Target, a monooxygenase from Paracoccus: MQLIVRYTHADPATFRTAFDADAEDRGRNGLTLLQLWREDDGHSWALFQVGNPKAARDYLKGAAAVFAAQAGVTATDAHFVETV

Starting binder, a nanobody (VHH) of 122 residues: QVQLQESGGGLVQAGGSLRLSCAASGRTSGIRAMGWFRQAPGKEREFVAAVYWSSGSTYNADSVKGRFTISRDNAKNTVSLQMNSLKPEDTAVYYCAAISFDEDTLKMETYWGQGTQVTVSS

The site combines a helical stretch of the target, from Arg57 to Gln70, with a strand running from Thr74 to Phe80. The binder's CDR1 and CDR2 face the helix, while CDR3 contacts both the helix and the strand. Residues are numbered sequentially along each chain, not by an antibody scheme. All structures and outcomes here come from computation, and none was measured experimentally. Each round edits the baseline, the binder that ranks best so far.

Round 1, Met108→Ile + Thr110→Leu in CDR3, ranks far lower. In the baseline, Met108 lies against target Ala68 and Val73 through Thr76, and the backbones of Met108 and Thr110 hydrogen-bond to target Thr76 and Thr74, respectively. The variant cannot be placed reliably on the target, so its contacts are unknown and neither edit can be singled out.

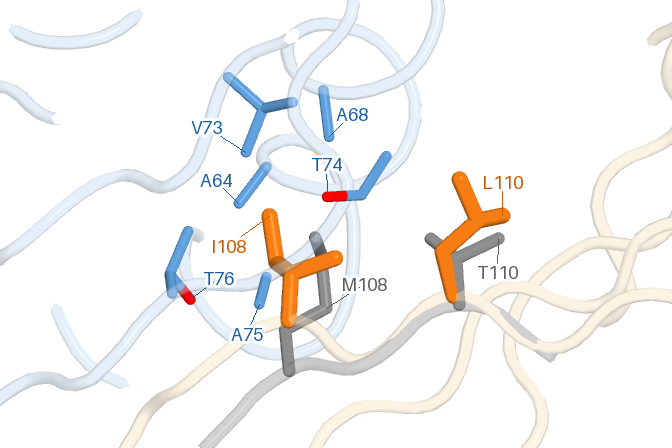
Met108→Ile + Thr110→Leu, laid onto the earlier pose near target Ala68 and Val73 to Thr76, with old side chains gray, new ones orange and target residues blue. These views use one predicted model apiece and draw its polar contacts as dashes; only those that persist from model to model count as bonds in the text.

Round 2, Leu106→Phe + Glu109→Arg in CDR3, is inferior by the score. Leu106 contacts target Ala78 and Phe80, with a backbone hydrogen bond to Ala78. The phenylalanine keeps Phe80 but leaves Ala78 for Arg57, Leu60 and Lys61. Arg109, replacing a peripheral glutamate, meets target Ala75 and forms a salt bridge with Asp77, without a net benefit for the pair.

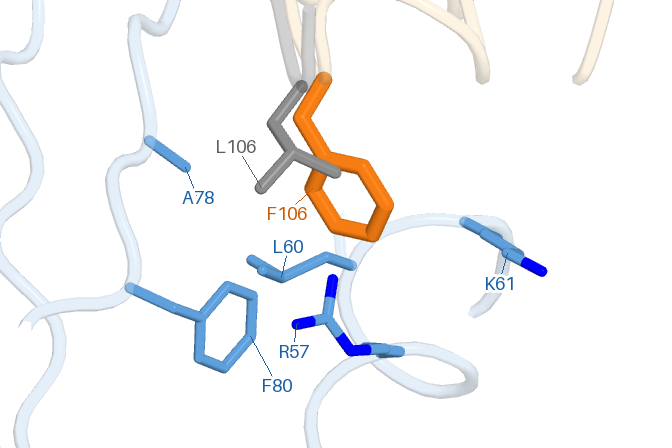
Leu106→Phe beside target Arg57, Leu60, Lys61, Ala78 and Phe80.

Round 3, Tyr52→Leu in CDR2, is predicted to be advantageous and becomes the baseline. The tyrosine rests on target Ala65 and Val66, the leucine on Ala63 and Val66. The binder's framework also joins in, with Phe37 reaching target Ala69 and Phe47 reaching Gln70. The smaller, nonpolar side chain may let the binder settle closer to the helix.

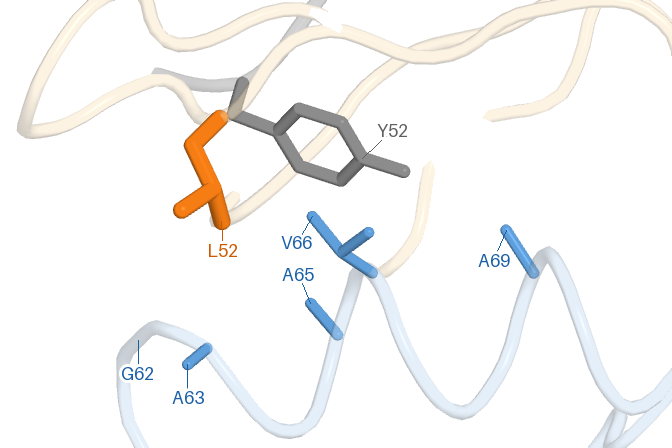
Tyr52→Leu beside target Ala63, Ala65 and Val66.

Round 4, Met108→Arg, is predicted to be severely damaging. The arginine keeps the backbone bond to target Thr76 but leaves Ala68 and Val73 through Ala75, turning toward Ala64, Ala65 and the backbone of Leu60. Binder Leu106 also loses its hydrogen bond to target Ala78. A charged group probably suits this largely nonpolar space between helix and strand poorly.

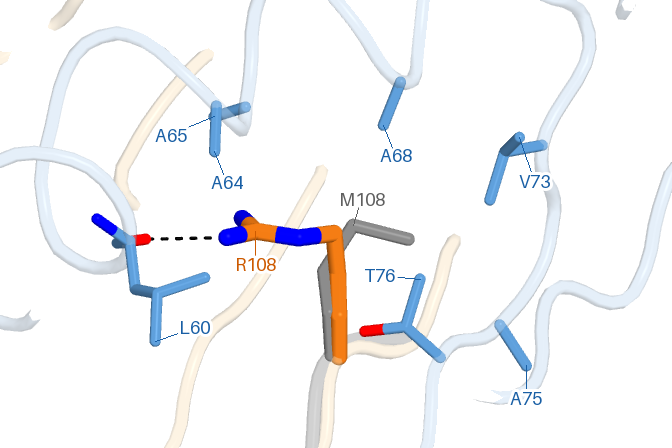
Met108→Arg among target Leu60, Ala64, Ala65, Ala68 and Thr76.

Round 5, Ala33→Tyr in CDR1, ranks far below the baseline. The alanine only grazes target Ala65, whereas the tyrosine covers Ala65 and Ala69 and hydrogen-bonds to the Ala69 backbone. Binder Ile99 loses both of those alanines, however, and Arg32 loses target Lys61. The ring seems to gain its contacts by crowding out its neighbours.

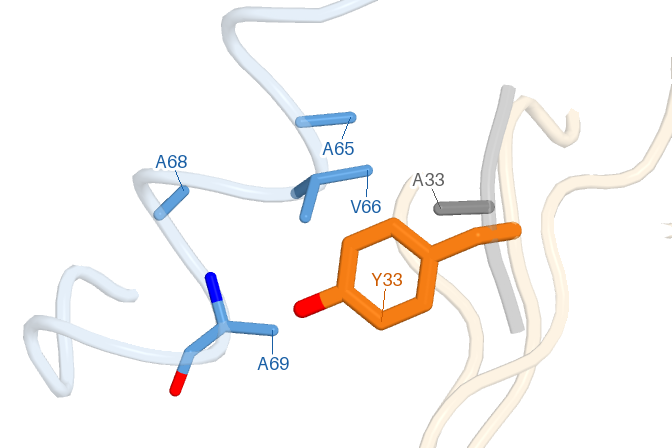
Ala33→Tyr beside target Ala65, Val66, Ala68 and Ala69.

In round 6, Arg32→Val + Tyr59→Phe, predicted affinity is higher, and both edits are carried forward. Val32 in CDR1 still touches target Lys61, Phe59 in CDR2 still touches target Val66, and binder Leu52 gains target Gly62. Removing a positive charge near a lysine could help, as could removing a hydroxyl near a valine, but the two effects are not separated.

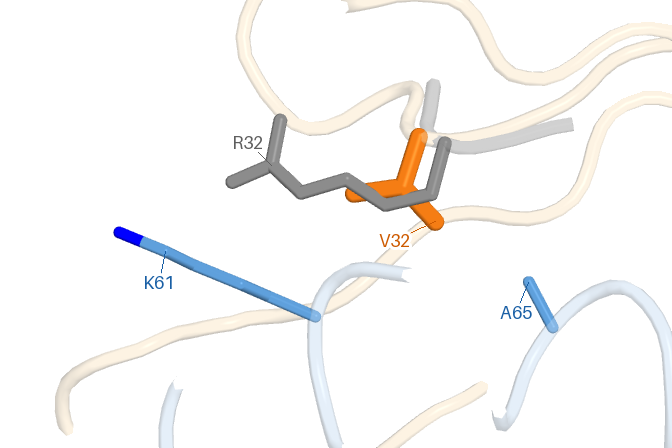
Arg32→Val beside target Lys61 and Ala65.

Round 7, Met108→Ser + Glu109→Ser, is expected to reduce affinity sharply. Ser108 adds hydrogen bonds to target Thr76 but gives up all of the methionine's packing, from Ala68 to the strand. Position 109 stays marginal to target Thr74 and Ala75. The lost nonpolar bulk is the likelier cause, though the edits come together.

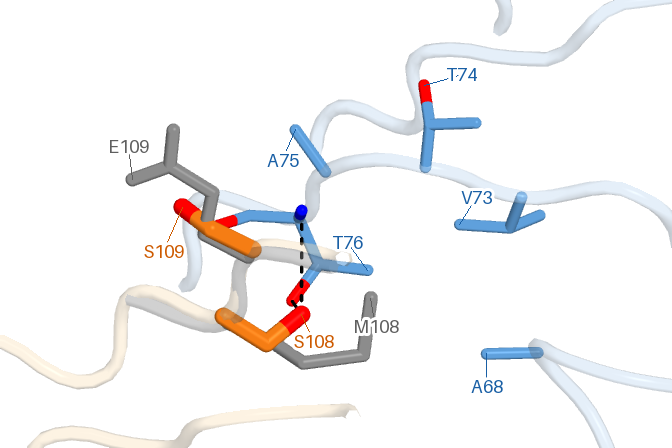
Met108→Ser + Glu109→Ser beside target Ala68 and Val73 to Thr76.

Round 8 applies Met108→Arg to the current baseline, and it again ranks far lower. The arginine once more swings toward target Leu60, Ala64 and Ala65, and binder Leu106 loses its bond to target Ala78. The penalty therefore persists with the altered CDR1 and CDR2.

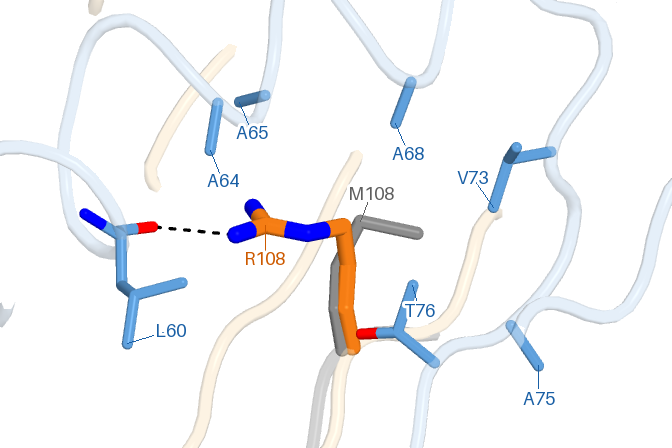
Met108→Arg among target Leu60, Ala64, Ala65, Val73 and Thr76.

Round 9, Val32→Glu, gives a much lower predicted affinity. Like the valine, the glutamate touches target Lys61, but no salt bridge forms. Elsewhere, binder Phe47, Leu52 and Met108 lose target Gln70, Gly62 and Ala68, respectively. This suggests a poorer seating along the helix, with no charge pairing to compensate.

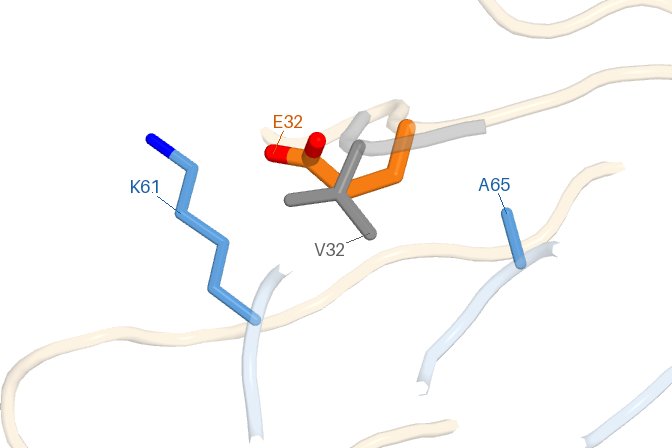
Val32→Glu beside target Lys61 and Ala65.

Round 10, Thr110→Pro, is far inferior by the score. Proline still touches target Thr74 but loses the backbone hydrogen bond to it, as expected of a residue with no amide hydrogen. Binder Phe37, Phe47 and Ile99 also lose helix contacts. The pairing with the strand may help hold the rest of the binder in position.

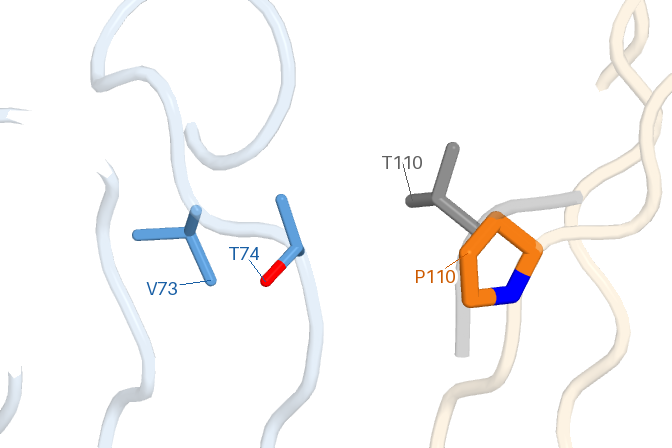
Thr110→Pro beside target Val73 and Thr74.

Round 11, Ala33→Val + Lys107→Tyr, is expected to enhance affinity, and the pair enters the baseline. Val33 sits on target Ala65 and Val66, where alanine hardly reached the helix. Tyr107 in CDR3 trades the lysine's salt bridge with target Asp77 for packing against Thr76 and Asp77. Binder Met108 shifts from target Ala68 toward Ala64 and Ala65, Val32 loosens from target Lys61, and Leu106 loses its bond to target Ala78. Added packing at either edited position may outweigh these losses.

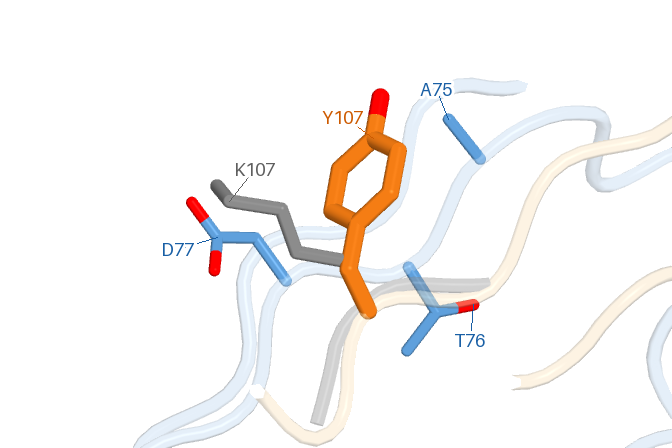
Lys107→Tyr beside target Ala75, Thr76 and Asp77.

Round 12, Leu106→Arg + Tyr107→Arg, is predicted to be very damaging. The original residues cover target Ala78 and Phe80, and Thr76 and Asp77, respectively. The variant has no dependable binding position to examine. Adjacent positive charges may be a poor substitute for that packing, but no contacts are available to confirm it.

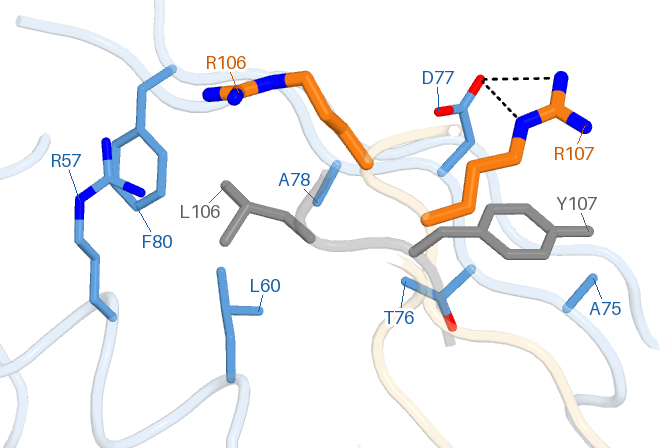
Leu106→Arg + Tyr107→Arg near target Thr76, Asp77, Ala78 and Phe80.

Round 13, Val32→Ile + Leu52→Lys, ranks lower. Ile32 makes fuller contact with target Lys61 and Ala65 than the valine does. Lys52 keeps target Val66 but drops Gly62, and binder Val33 loses target Val66. A charge on this nonpolar helix face is a plausible cause, although the isoleucine is not tested alone.

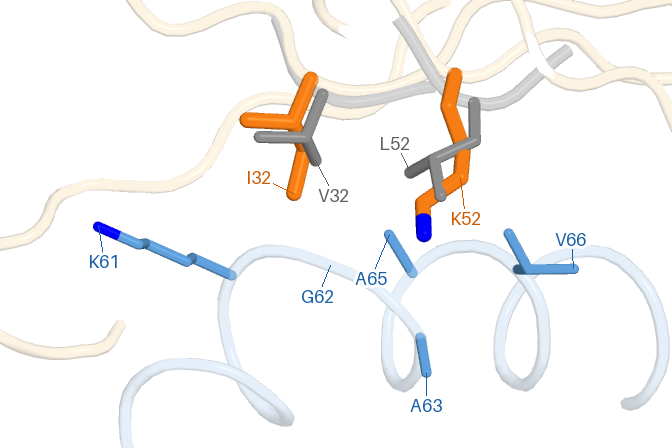
Val32→Ile + Leu52→Lys beside target Lys61, Gly62, Ala65 and Val66.

With round 14, Val33→Thr + Phe101→Val, predicted affinity falls. Threonine resembles valine in shape but is more polar, and it only brushes target Ala65 and Val66. In CDR3, Val101 keeps target Lys61 but cannot match the phenylalanine's reach to Leu60. Both edits thin the nonpolar contact with the helix, so either could be responsible.

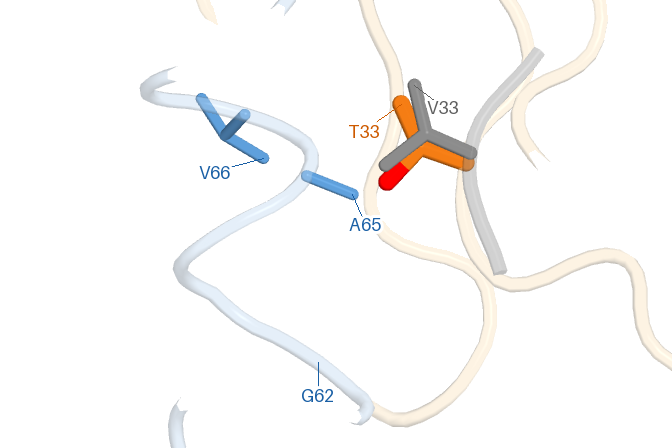
Val33→Thr beside target Gly62, Ala65 and Val66.

Round 15, Leu52→Ile + Tyr107→Arg, ranks much lower. Ile52 retains target Val66 but not Gly62, and binder Val33 loses its own contact with target Val66. Arg107 restores a salt bridge to target Asp77 at the expense of the tyrosine's packing on Thr76 and Asp77. The loss may come from the missing ring, the different branching at 52, or both.

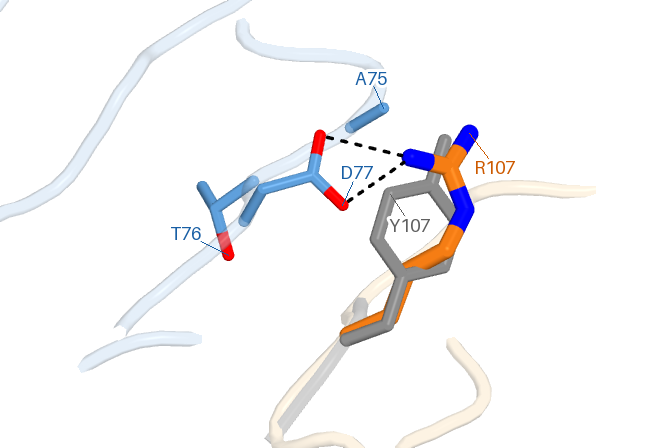
Tyr107→Arg beside target Ala75, Thr76 and Asp77.

Round 16, Val33→Leu + Leu106→Tyr, is predicted to be tolerated, ranking about level with the baseline, which is kept. Leu33 covers the same target Ala65 and Val66 as the valine. Tyr106 holds target Ala78 and Phe80 and extends to Arg57 and Leu60. Both positions appear to have some room, though opposing effects could be cancelling.

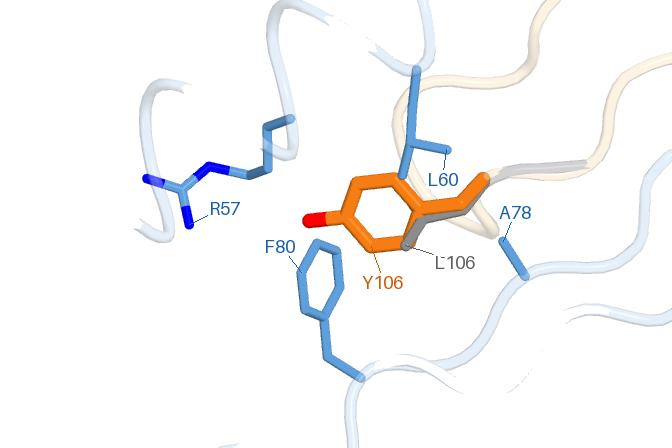
Leu106→Tyr beside target Arg57, Leu60, Ala78 and Phe80.

Round 17, Phe101→Arg, is inferior by the score. The arginine loses target Leu60 and stays against Lys61, while binder Glu103 loses its salt bridge to that lysine. Like Val101 earlier, it leaves the ring's contact with Leu60 unfilled, and its positive charge may also disturb the neighbouring ion pair.

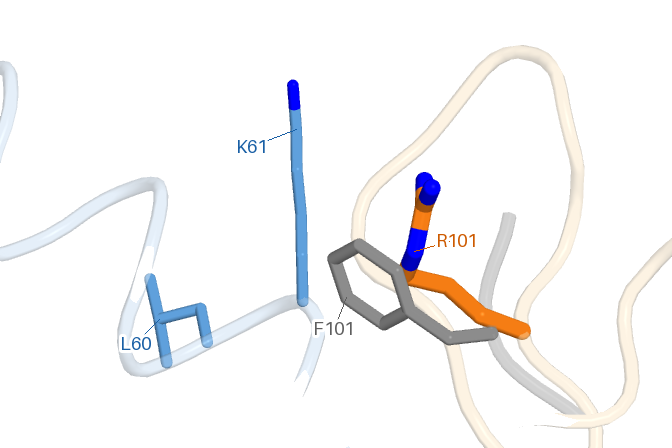
Phe101→Arg beside target Leu60 and Lys61.

The best design overall is the round 11 baseline, carrying Arg32→Val + Ala33→Val + Tyr52→Leu + Tyr59→Phe + Lys107→Tyr. It ranks far above the start, and its interface is predicted with confidence.

Final sequence: QVQLQESGGGLVQAGGSLRLSCAASGRTSGIVVMGWFRQAPGKEREFVAAVLWSSGSTFNADSVKGRFTISRDNAKNTVSLQMNSLKPEDTAVYYCAAISFDEDTLYMETYWGQGTQVTVSS

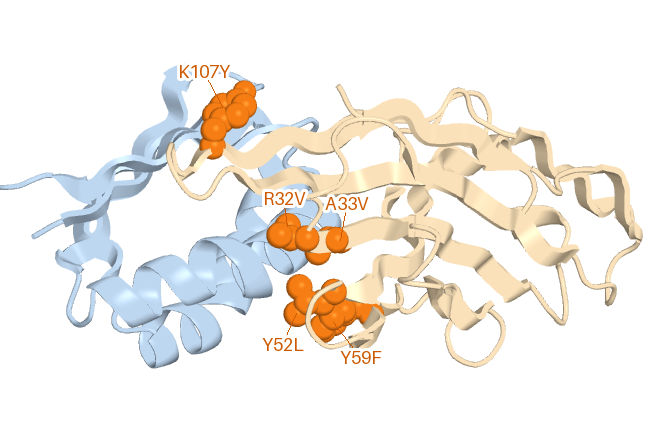
The final complex, with the target pale blue, the binder pale orange and the side chains that differ from the start as orange spheres.

Along the target's helix, the predictions favor nonpolar side chains of fitting size. Binder position 33 suits valine, or perhaps leucine, on target Ala65 and Val66, and position 52 suits leucine on Gly62 and Val66. Phe101 covers target Leu60 and Lys61, with Glu103 supplying a salt bridge to the lysine. Binder Phe37, Phe47, Phe59 and Ile99 complete this face, and a neutral valine serves at 32.

Along the strand, they favor keeping the binder's backbone bonds from Met108 to target Thr76 and from Thr110 to target Thr74, with methionine's long, nonpolar side chain between strand and helix. The best design also has a tyrosine at 107 over target Thr76 and Asp77, and a leucine at 106 against Ala78 and Phe80.

The predictions argue against tyrosine at 33, glutamate at 32, arginine at 101 or 108, and proline at 110. On weaker evidence from paired edits, they also disfavor lysine or isoleucine at 52, serine at 108, and arginine at 106 or 107. At this site, variants that gain a hydrogen bond or salt bridge by giving up established packing consistently rank lower.